User: What is the target, and where does the nanobody sit on it?

Target sequence: MPDSARSTRDFLEQLRNSTDSELEDRIAHIQESLYNLRFRLASGQIEDPKRVRKYRKAIARIKTIQRERAMQGR

Starting nanobody: QLQLVESGGGLVQAGGSMRLSCAASGTISGYAMGWHRQAPGKQRELVARIGSLRTIYDDSVKGRFTISRDNTKNTVYLQMNSLKVEDTAVYYCAARPTNSDNPYALGIYYWGQGTQVTVSS

Predicted structure:
């Protein structure tokens, strides 16, 4: 099973090796984690605005791969 | 430390039904829970996941399997209907925390020991 990626390159490699359902799972998981992060930021429990942007970039990268795969369905 | 124990597996005829359970040693409310399976000679693959926002099924089981959770009992279920020989595998419960500092590090943290499901023709 895939371990945590440490870099953008490792992350992209993991995504390329994932099934469509695993990509959806990864998006859902990142979205739920982002929701929890935003709640903690809004309640003043932490300060980390760079994390929100990193989460959004990660989601965008997964969605790009999903779109590429959808265009391959001949 | 979250420990996961699967149960409910066994031998079943094709077309039959089976319900798997996953008992957790602590609260699961902060986790996305899932079922994965590994057939002989294959990689372990996602079957279903249930989080607070989304439920996802692999296409091969969609319409036949249902994942559910009971946070008050710290238990996750997989109802498997219309079973096929191809569903034969070891089924693993998995838990993944939804509170992480690094979105690249959202891999699965806790695995159960697995329960065998064998579907005979």
């Amino acid at each position: 099973m895939p371990d945590s990626a440490r870099s953008t390159r490792d992350f992209l490699e993991q995504l390329r090796n994932s099934t469509d359902s695993e990509l959806e799972d990864r998006i859902a998981h990142i979205q739920e984690s982002l929701y929890n992060l935003r709640f903690r930021l809004a309640s003043g429990q932490i300060e980390d605005p760079k994390r929100v942007r990193k989460y959004r970039k990660a989601i965008a990268r997964i969605k790009t791969i999903q779109r590429e795969r959808a265009m391959q369905g001949r | 430390q979250l420990q996961l124990v699967e149960s409910g597996g066994g031998l079943v005829q094709a077309g039959g039904s089976m319900r798997l359970s996953c008992a957790a040693s602590g609260t699961i409310s902060g986790y996305a829970m899932g079922w994965h399976r590994q057939a002989p000679g294959k990689q372990r693959e996602l079957v279903a996941r249930i989080g607070s926002l989304r439920t996802i099924y692999d296409d091969s089981v969609k319409g036949r399997f249902t994942i559910s959770r009971d946070n008050t009992k710290n238990t996750v279920y997989l109802q498997m209907n219309s079973l096929k020989v191809e569903d034969t595998a070891v089924y693993y419960c998995a838990a993944r925390p939804t509170n992480s500092d690094n979105p690249y590090a959202l891999g699965i943290y806790y695995w159960g020991q697995g329960t065998q499901v064998t579907v005979s023709s």

Reply: The target is large ribosomal subunit protein uL29 from the Terrabacteria group. The site is mostly helical, with acidic residues such as D25 and E32, basic ones such as K54 and R61, and nonpolar ones such as F11 and A58. All structures and outcomes here, whether gains, losses or ties, are computed rather than measured. Numbering is sequential along each chain, with no antibody scheme.

User: What happens with T to V at position 98, Y to F at 104 and G to F at 107?

Reply: In CDR3, T98 hydrogen-bonds to target N36, Y104 lies against target F11 and hydrogen-bonds to T8 and R61, and G107 grazes target S4. Predicted affinity falls, and no reliable pose emerges. Lost hydroxyls or added bulk could be responsible.

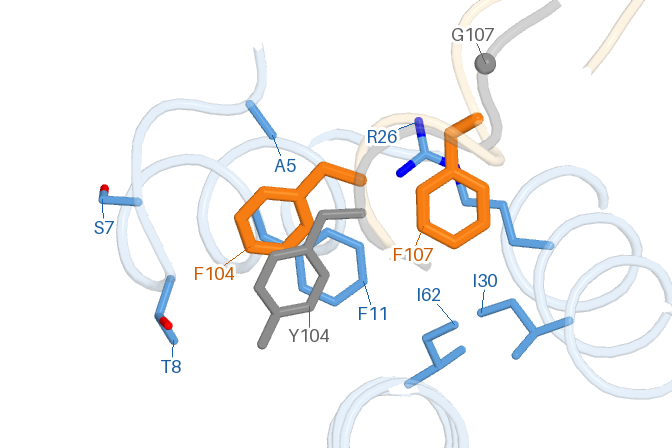
Y to F at 104 and G to F at 107, with old side chains gray, new ones orange and target residues, including T8 and F11, blue. These views use one predicted model apiece and draw its polar contacts as dashes; the text counts only contacts that most of the models share.

User: And T to R at position 98?

Reply: T98 touches target H29, S33 and N36. The substitution is predicted to be harmless. Arginine keeps only the backbone hydrogen bond to S33, suggesting that threonine's side chain is dispensable. The baseline, meaning the best design so far, changes only with a gain, so T98 stays.

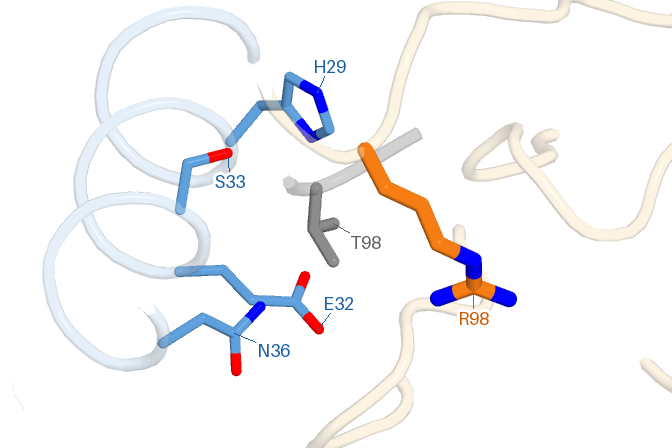
T to R at 98, with target H29, E32, S33 and N36.

User: What about L to G at position 53?

Reply: This CDR2 leucine rests on target E32 and shares a backbone hydrogen bond with it. Predicted binding is about the same. Glycine makes no lasting contact, so those interactions probably contribute little.

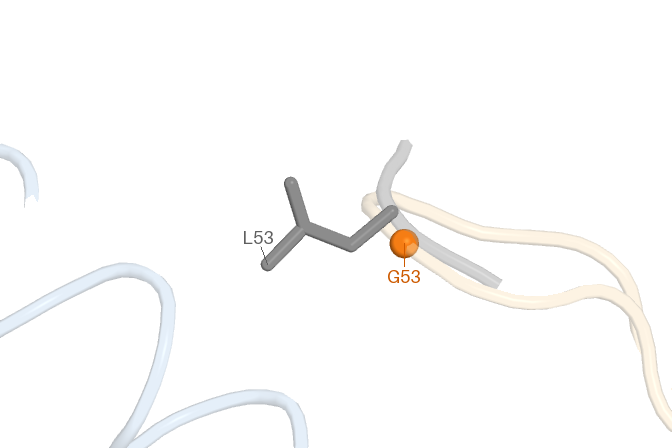
L to G at 53, with the old binder overlaid on the new pose.

User: And L to R at position 53?

Reply: Again the leucine against target E32 is replaced, and predicted affinity holds steady. Arginine retains those contacts and reaches target Y35, but the position seems indifferent to side chain size. The baseline stands.

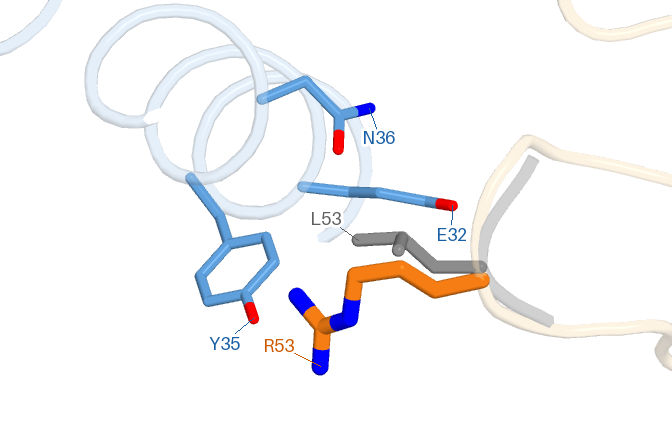
L to R at 53 near target E32, Y35 and N36, with the old binder overlaid on the new pose.

User: What does Y to R at position 104 do?

Reply: Y104 nestles among target A5, S7, T8, F11 and A58 and hydrogen-bonds to R61. This design is predicted to bind worse and cannot be placed with confidence. A flexible positive side chain likely suits a partly nonpolar patch beside R61 less well than a ring.

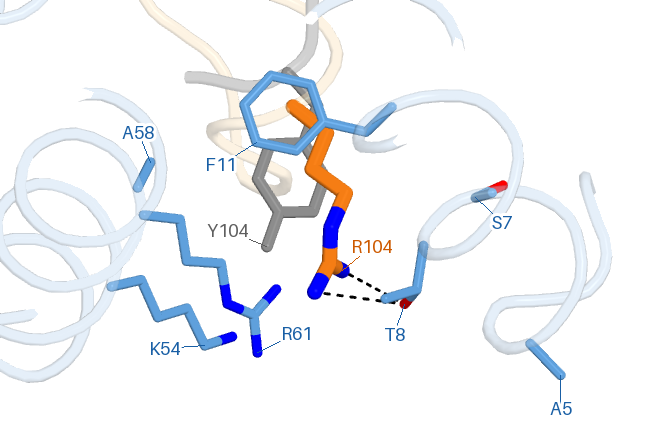
Y to R at 104, with target residues including F11, A58 and R61.

User: How about L to K at position 106?

Reply: L106, in CDR3, leans on target H29 and I30. Predicted affinity is essentially unchanged, so leucine stays. Lysine contacts target Q14 instead, while binder R54 gains a salt bridge to target E24, perhaps offsetting the lost packing.

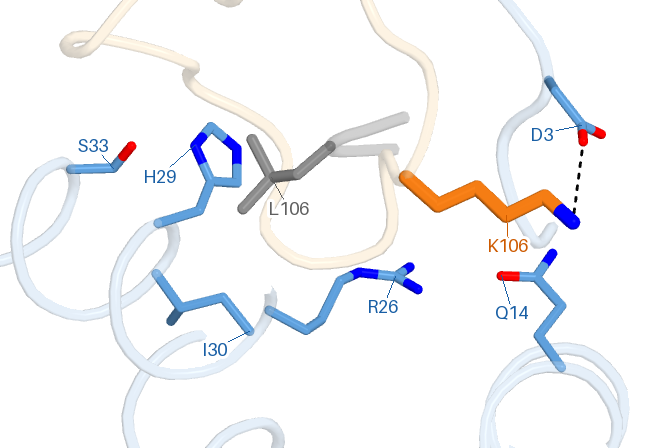
L to K at 106, with target residues including Q14, H29 and I30.

User: What of L to R at position 53, L to D at 106 and Y to R at 109 together?

Reply: L53 touches target E32, L106 touches target H29 and I30, and Y109 in CDR3 has no stable partner. Predicted affinity rises, and this becomes the baseline. R53 only brushes target E32 and Y35, D106 skims target R26 and H29, and R109 remains unpaired. Elsewhere, binder L46 gains a backbone hydrogen bond to target E22, and binder R54 a salt bridge to target E24. Better charge matching may help, but no single substitution can be credited.

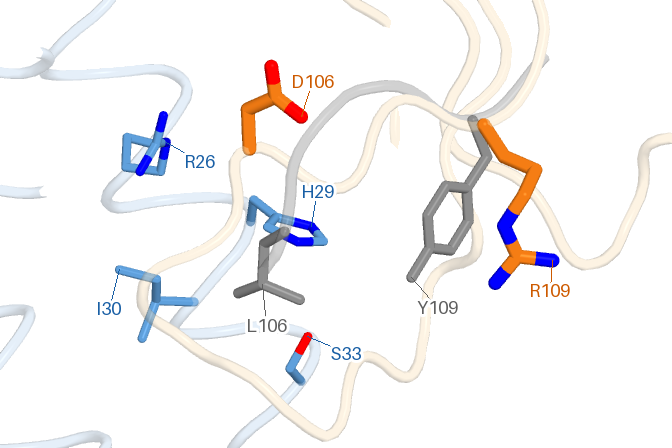
L to D at 106 and Y to R at 109, with target R26, H29, I30 and S33.

User: And Y to N at position 57?

Reply: Y57, in CDR2, only grazes target S21. Predicted binding is much weaker. Asparagine has no lasting contact, and binder R54 and I56 both lose hold of target E24. The tyrosine may brace CDR2 so that its neighbors can reach the target.

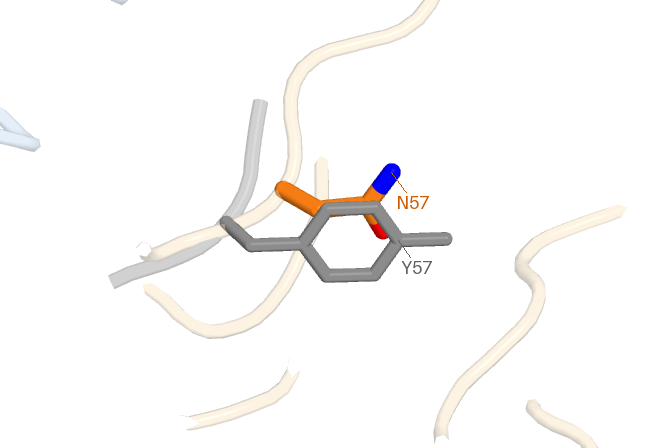
Y to N at binder position 57.

User: What about G to S at position 51?

Reply: G51, also in CDR2, has no consistent target partner. The substitution is predicted to be helpful and joins the baseline. Serine hydrogen-bonds to target E32 as binder S52 lets go of it, plausibly because a small hydroxyl here fits beside the carboxylate. Binder R54 trades its salt bridge for a hydrogen bond to target Q31, and binder R96 gains one to target H29.

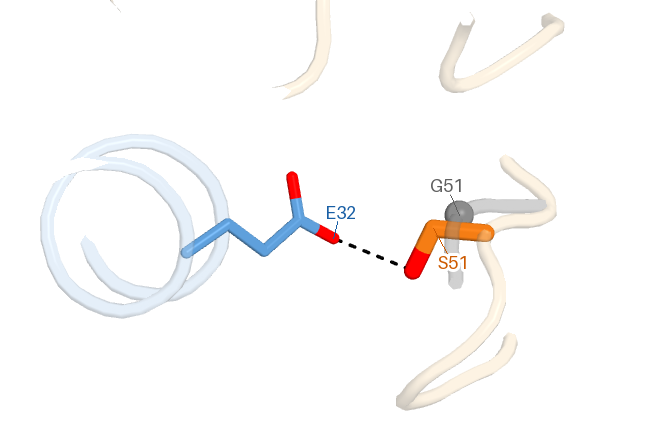
G to S at 51, with target E32.

User: And G to D at position 30?

Reply: G30, in CDR1, makes no regular contact. Predicted affinity stays level, and glycine is retained. Aspartate finds no partner either, presumably because it lies outside the interface.

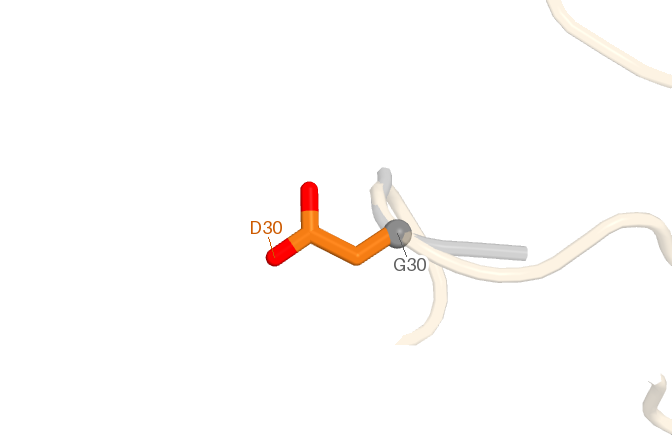
G to D at binder position 30.

User: What does N to D at position 102 do?

Reply: N102, in CDR3, lightly touches target S4, A5 and Y55. Predicted affinity increases, making this the baseline. Aspartate forms a salt bridge with target K54. Since the two side chains are nearly the same size, the added negative charge is the likely cause.

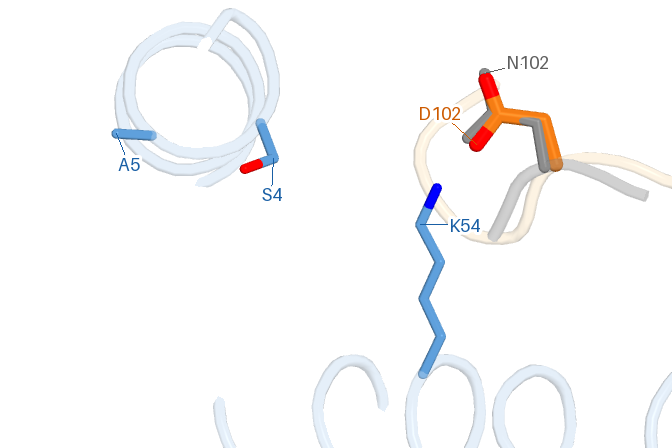
N to D at 102, with target S4, A5 and K54.

User: How about I to L at position 56, Y to Q at 57 and Y to R at 104?

Reply: I56 rests on target E24 and D25, Y57 grazes target S21, and Y104 contacts target S7, F11, K54, A58 and R61. Predicted affinity falls sharply. L56 preserves its packing, Q57 has no steady partner, and R104 holds only target T8 and F11. Replacing either tyrosine alone is predicted to be harmful in earlier designs, so both are suspects.

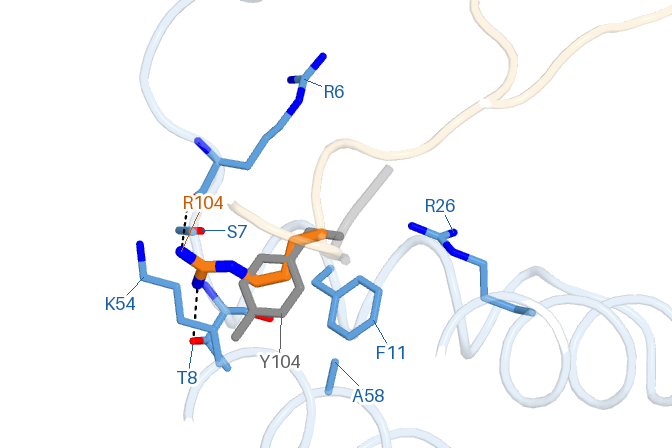
Y to R at 104, with target residues including T8, F11 and K54.

User: And A to D at position 105?

Reply: A105, in CDR3, skims target R26 and H29. Predicted binding hardly moves, and the baseline stands. Aspartate touches them just as lightly, apparently too loosely to pair with R26.

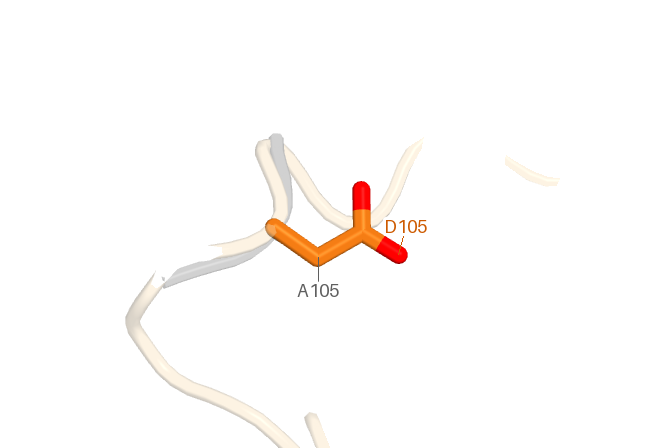
A to D at binder position 105.

User: What does T to R at position 98 do on this baseline?

Reply: T98 now lies against target E32, with a backbone hydrogen bond to N36. The substitution is again predicted to be harmless and is not kept. Arginine forms a salt bridge with E32, but binder R53 loses its packing on target Y35, so the effects may cancel.

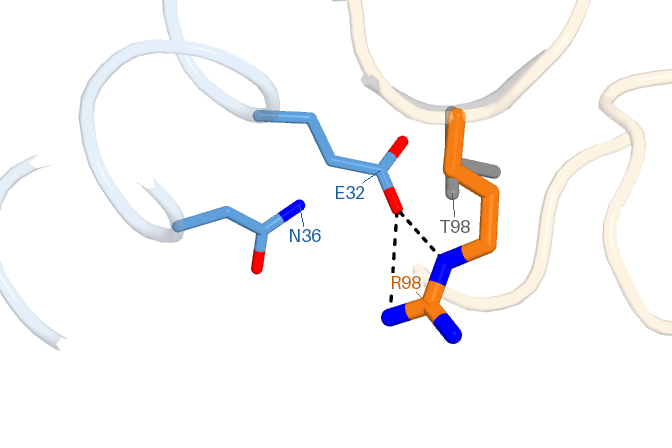
T to R at 98, with target E32 and N36.

User: What about R to G at position 53, R to I at 96 and D to I at 106?

Reply: R53 touches target Y35, R96 in CDR3 forms a salt bridge with target D25 and a hydrogen bond to H29, and D106 skims target R26 and H29. The design is predicted to bind far worse, with no dependable pose. Positions 53 and 106 tolerate other changes, which points to losing R96, though that is not isolated.

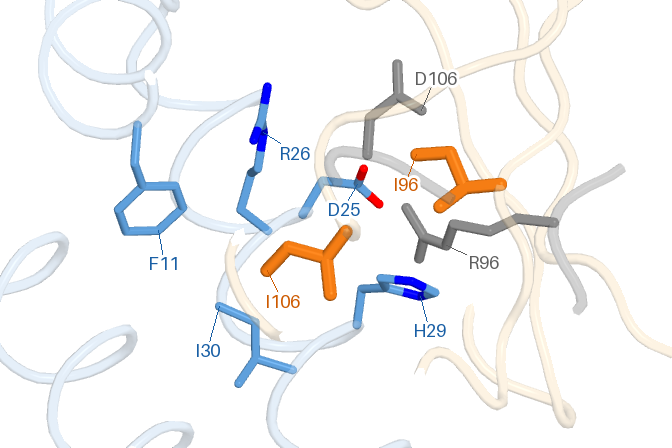
D to I at 106 and R to I at 96, with target residues including D25, R26 and H29.

User: And R to N at position 49, R to H at 96 and D to V at 106?

Reply: R49, in CDR2, and R96 both pair with target D25, while D106 sits near target R26. Predicted affinity decreases greatly, and the pose is uncertain. Asparagine and histidine are shorter and largely uncharged, so they probably leave D25 without its partners, although the valine may contribute too.

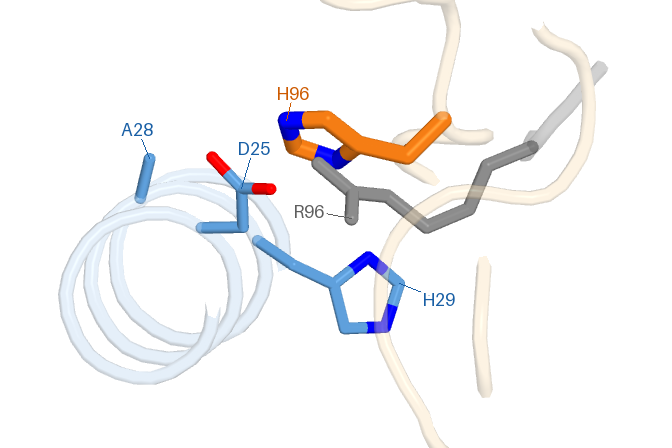
R to H at 96, with target D25, A28 and H29.

User: How does Y to N at position 57 fare on this baseline?

Reply: Y57 still only brushes target S21. Once more, predicted binding is far weaker. Asparagine holds nothing steadily, and binder L46, R53 and R54 lose contacts with target S21, Y35 and Q31, respectively. That again suggests a structural role for the ring.

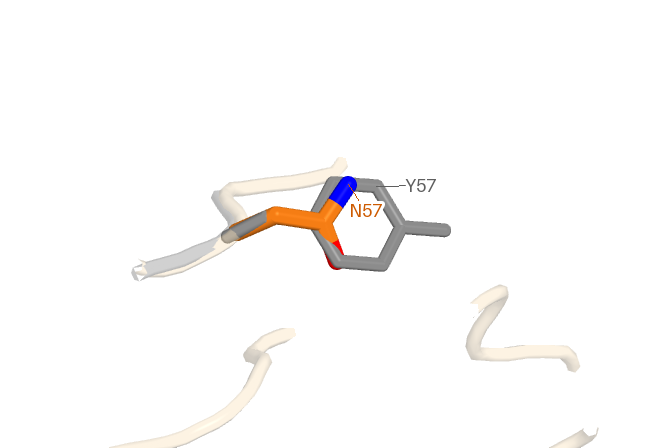
Y to N at 57, with the old binder overlaid on the new pose.

User: What of R to M at position 54, I to K at 56 and Y to T at 104?

Reply: R54 contacts target A28 and Q31, I56 covers target E24 and D25, and Y104 occupies the patch around target F11. The combination is predicted to be very harmful, leaving no trustworthy pose. Losing the ring is a plausible cause, but all three substitutions alter contact residues.

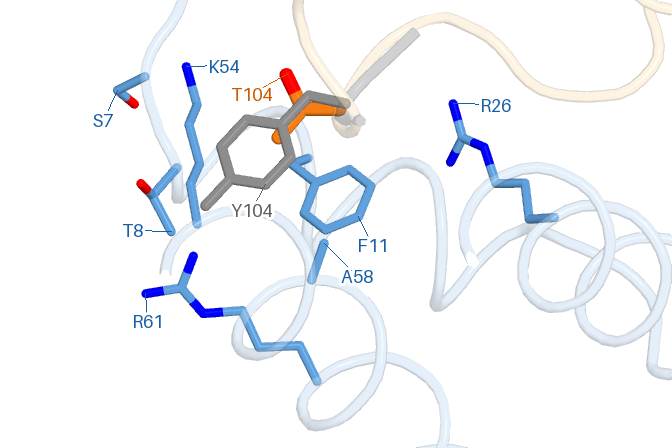
Y to T at 104, with target residues including F11, A58 and R61.

User: And N to D at position 99?

Reply: N99, in CDR3, lightly touches target S33, N36 and R40. Predicted affinity is about the same, so asparagine stays. Aspartate gains a salt bridge to R40, whose benefit may be offset by the cost of shedding water.

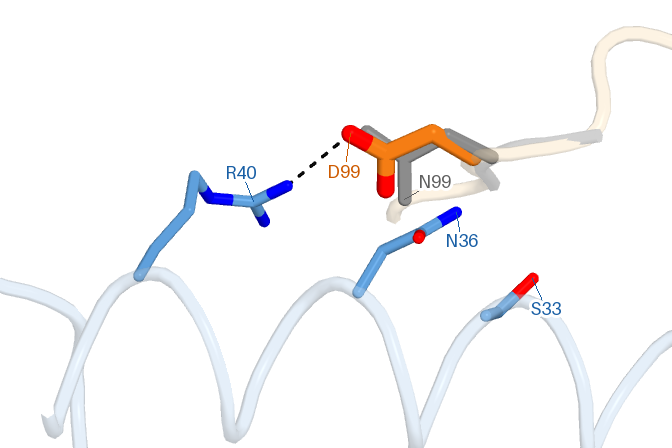
N to D at 99, with target S33, N36 and R40.

User: Which design is best overall?

Reply: The best design is: QLQLVESGGGLVQAGGSMRLSCAASGTISGYAMGWHRQAPGKQRELVARISSRRTIYDDSVKGRFTISRDNTKNTVYLQMNSLKVEDTAVYYCAARPTNSDDPYADGIRYWGQGTQVTVSS

It carries G to S at 51, L to R at 53, N to D at 102, L to D at 106 and Y to R at 109. It is predicted to bind far better than the start, with moderate confidence in the modelled interface.

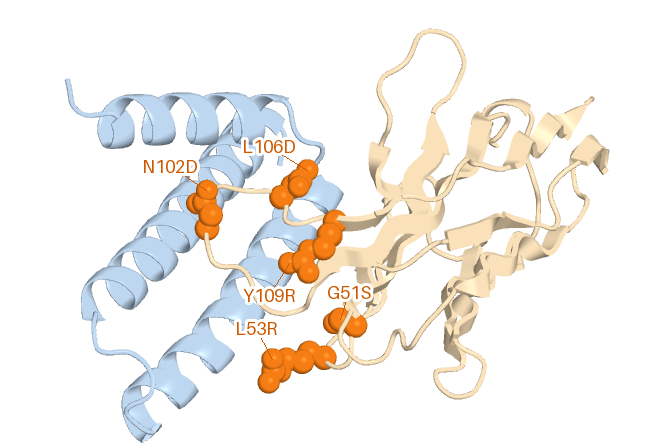
The final complex, with the target pale blue, the binder pale orange and side chains that differ from the start as orange spheres.

User: What does this target want from a binder?

Reply: The predictions favor arginines at binder positions 49 and 96 against target D25, and tyrosine at 104, beside P103, on the patch around target F11 and A58. Binder L46, R54 and I56 add packing along the helix bearing D25, though none of these, nor R49 or R96, is changed alone. The predictions also favor an acid at 102 facing target K54, serine at 51, although its bond to target E32 does not persist in the best design, and tyrosine at 57, probably as a brace. R53, D106 and R109 are favored as a group.

Positions 30, 98, 99 and 105 accept the single substitutions tried without predicted gain, even when a salt bridge appears. The changes to avoid are replacing the tyrosine at 57 or 104 and stripping away the positive charges that meet target D25.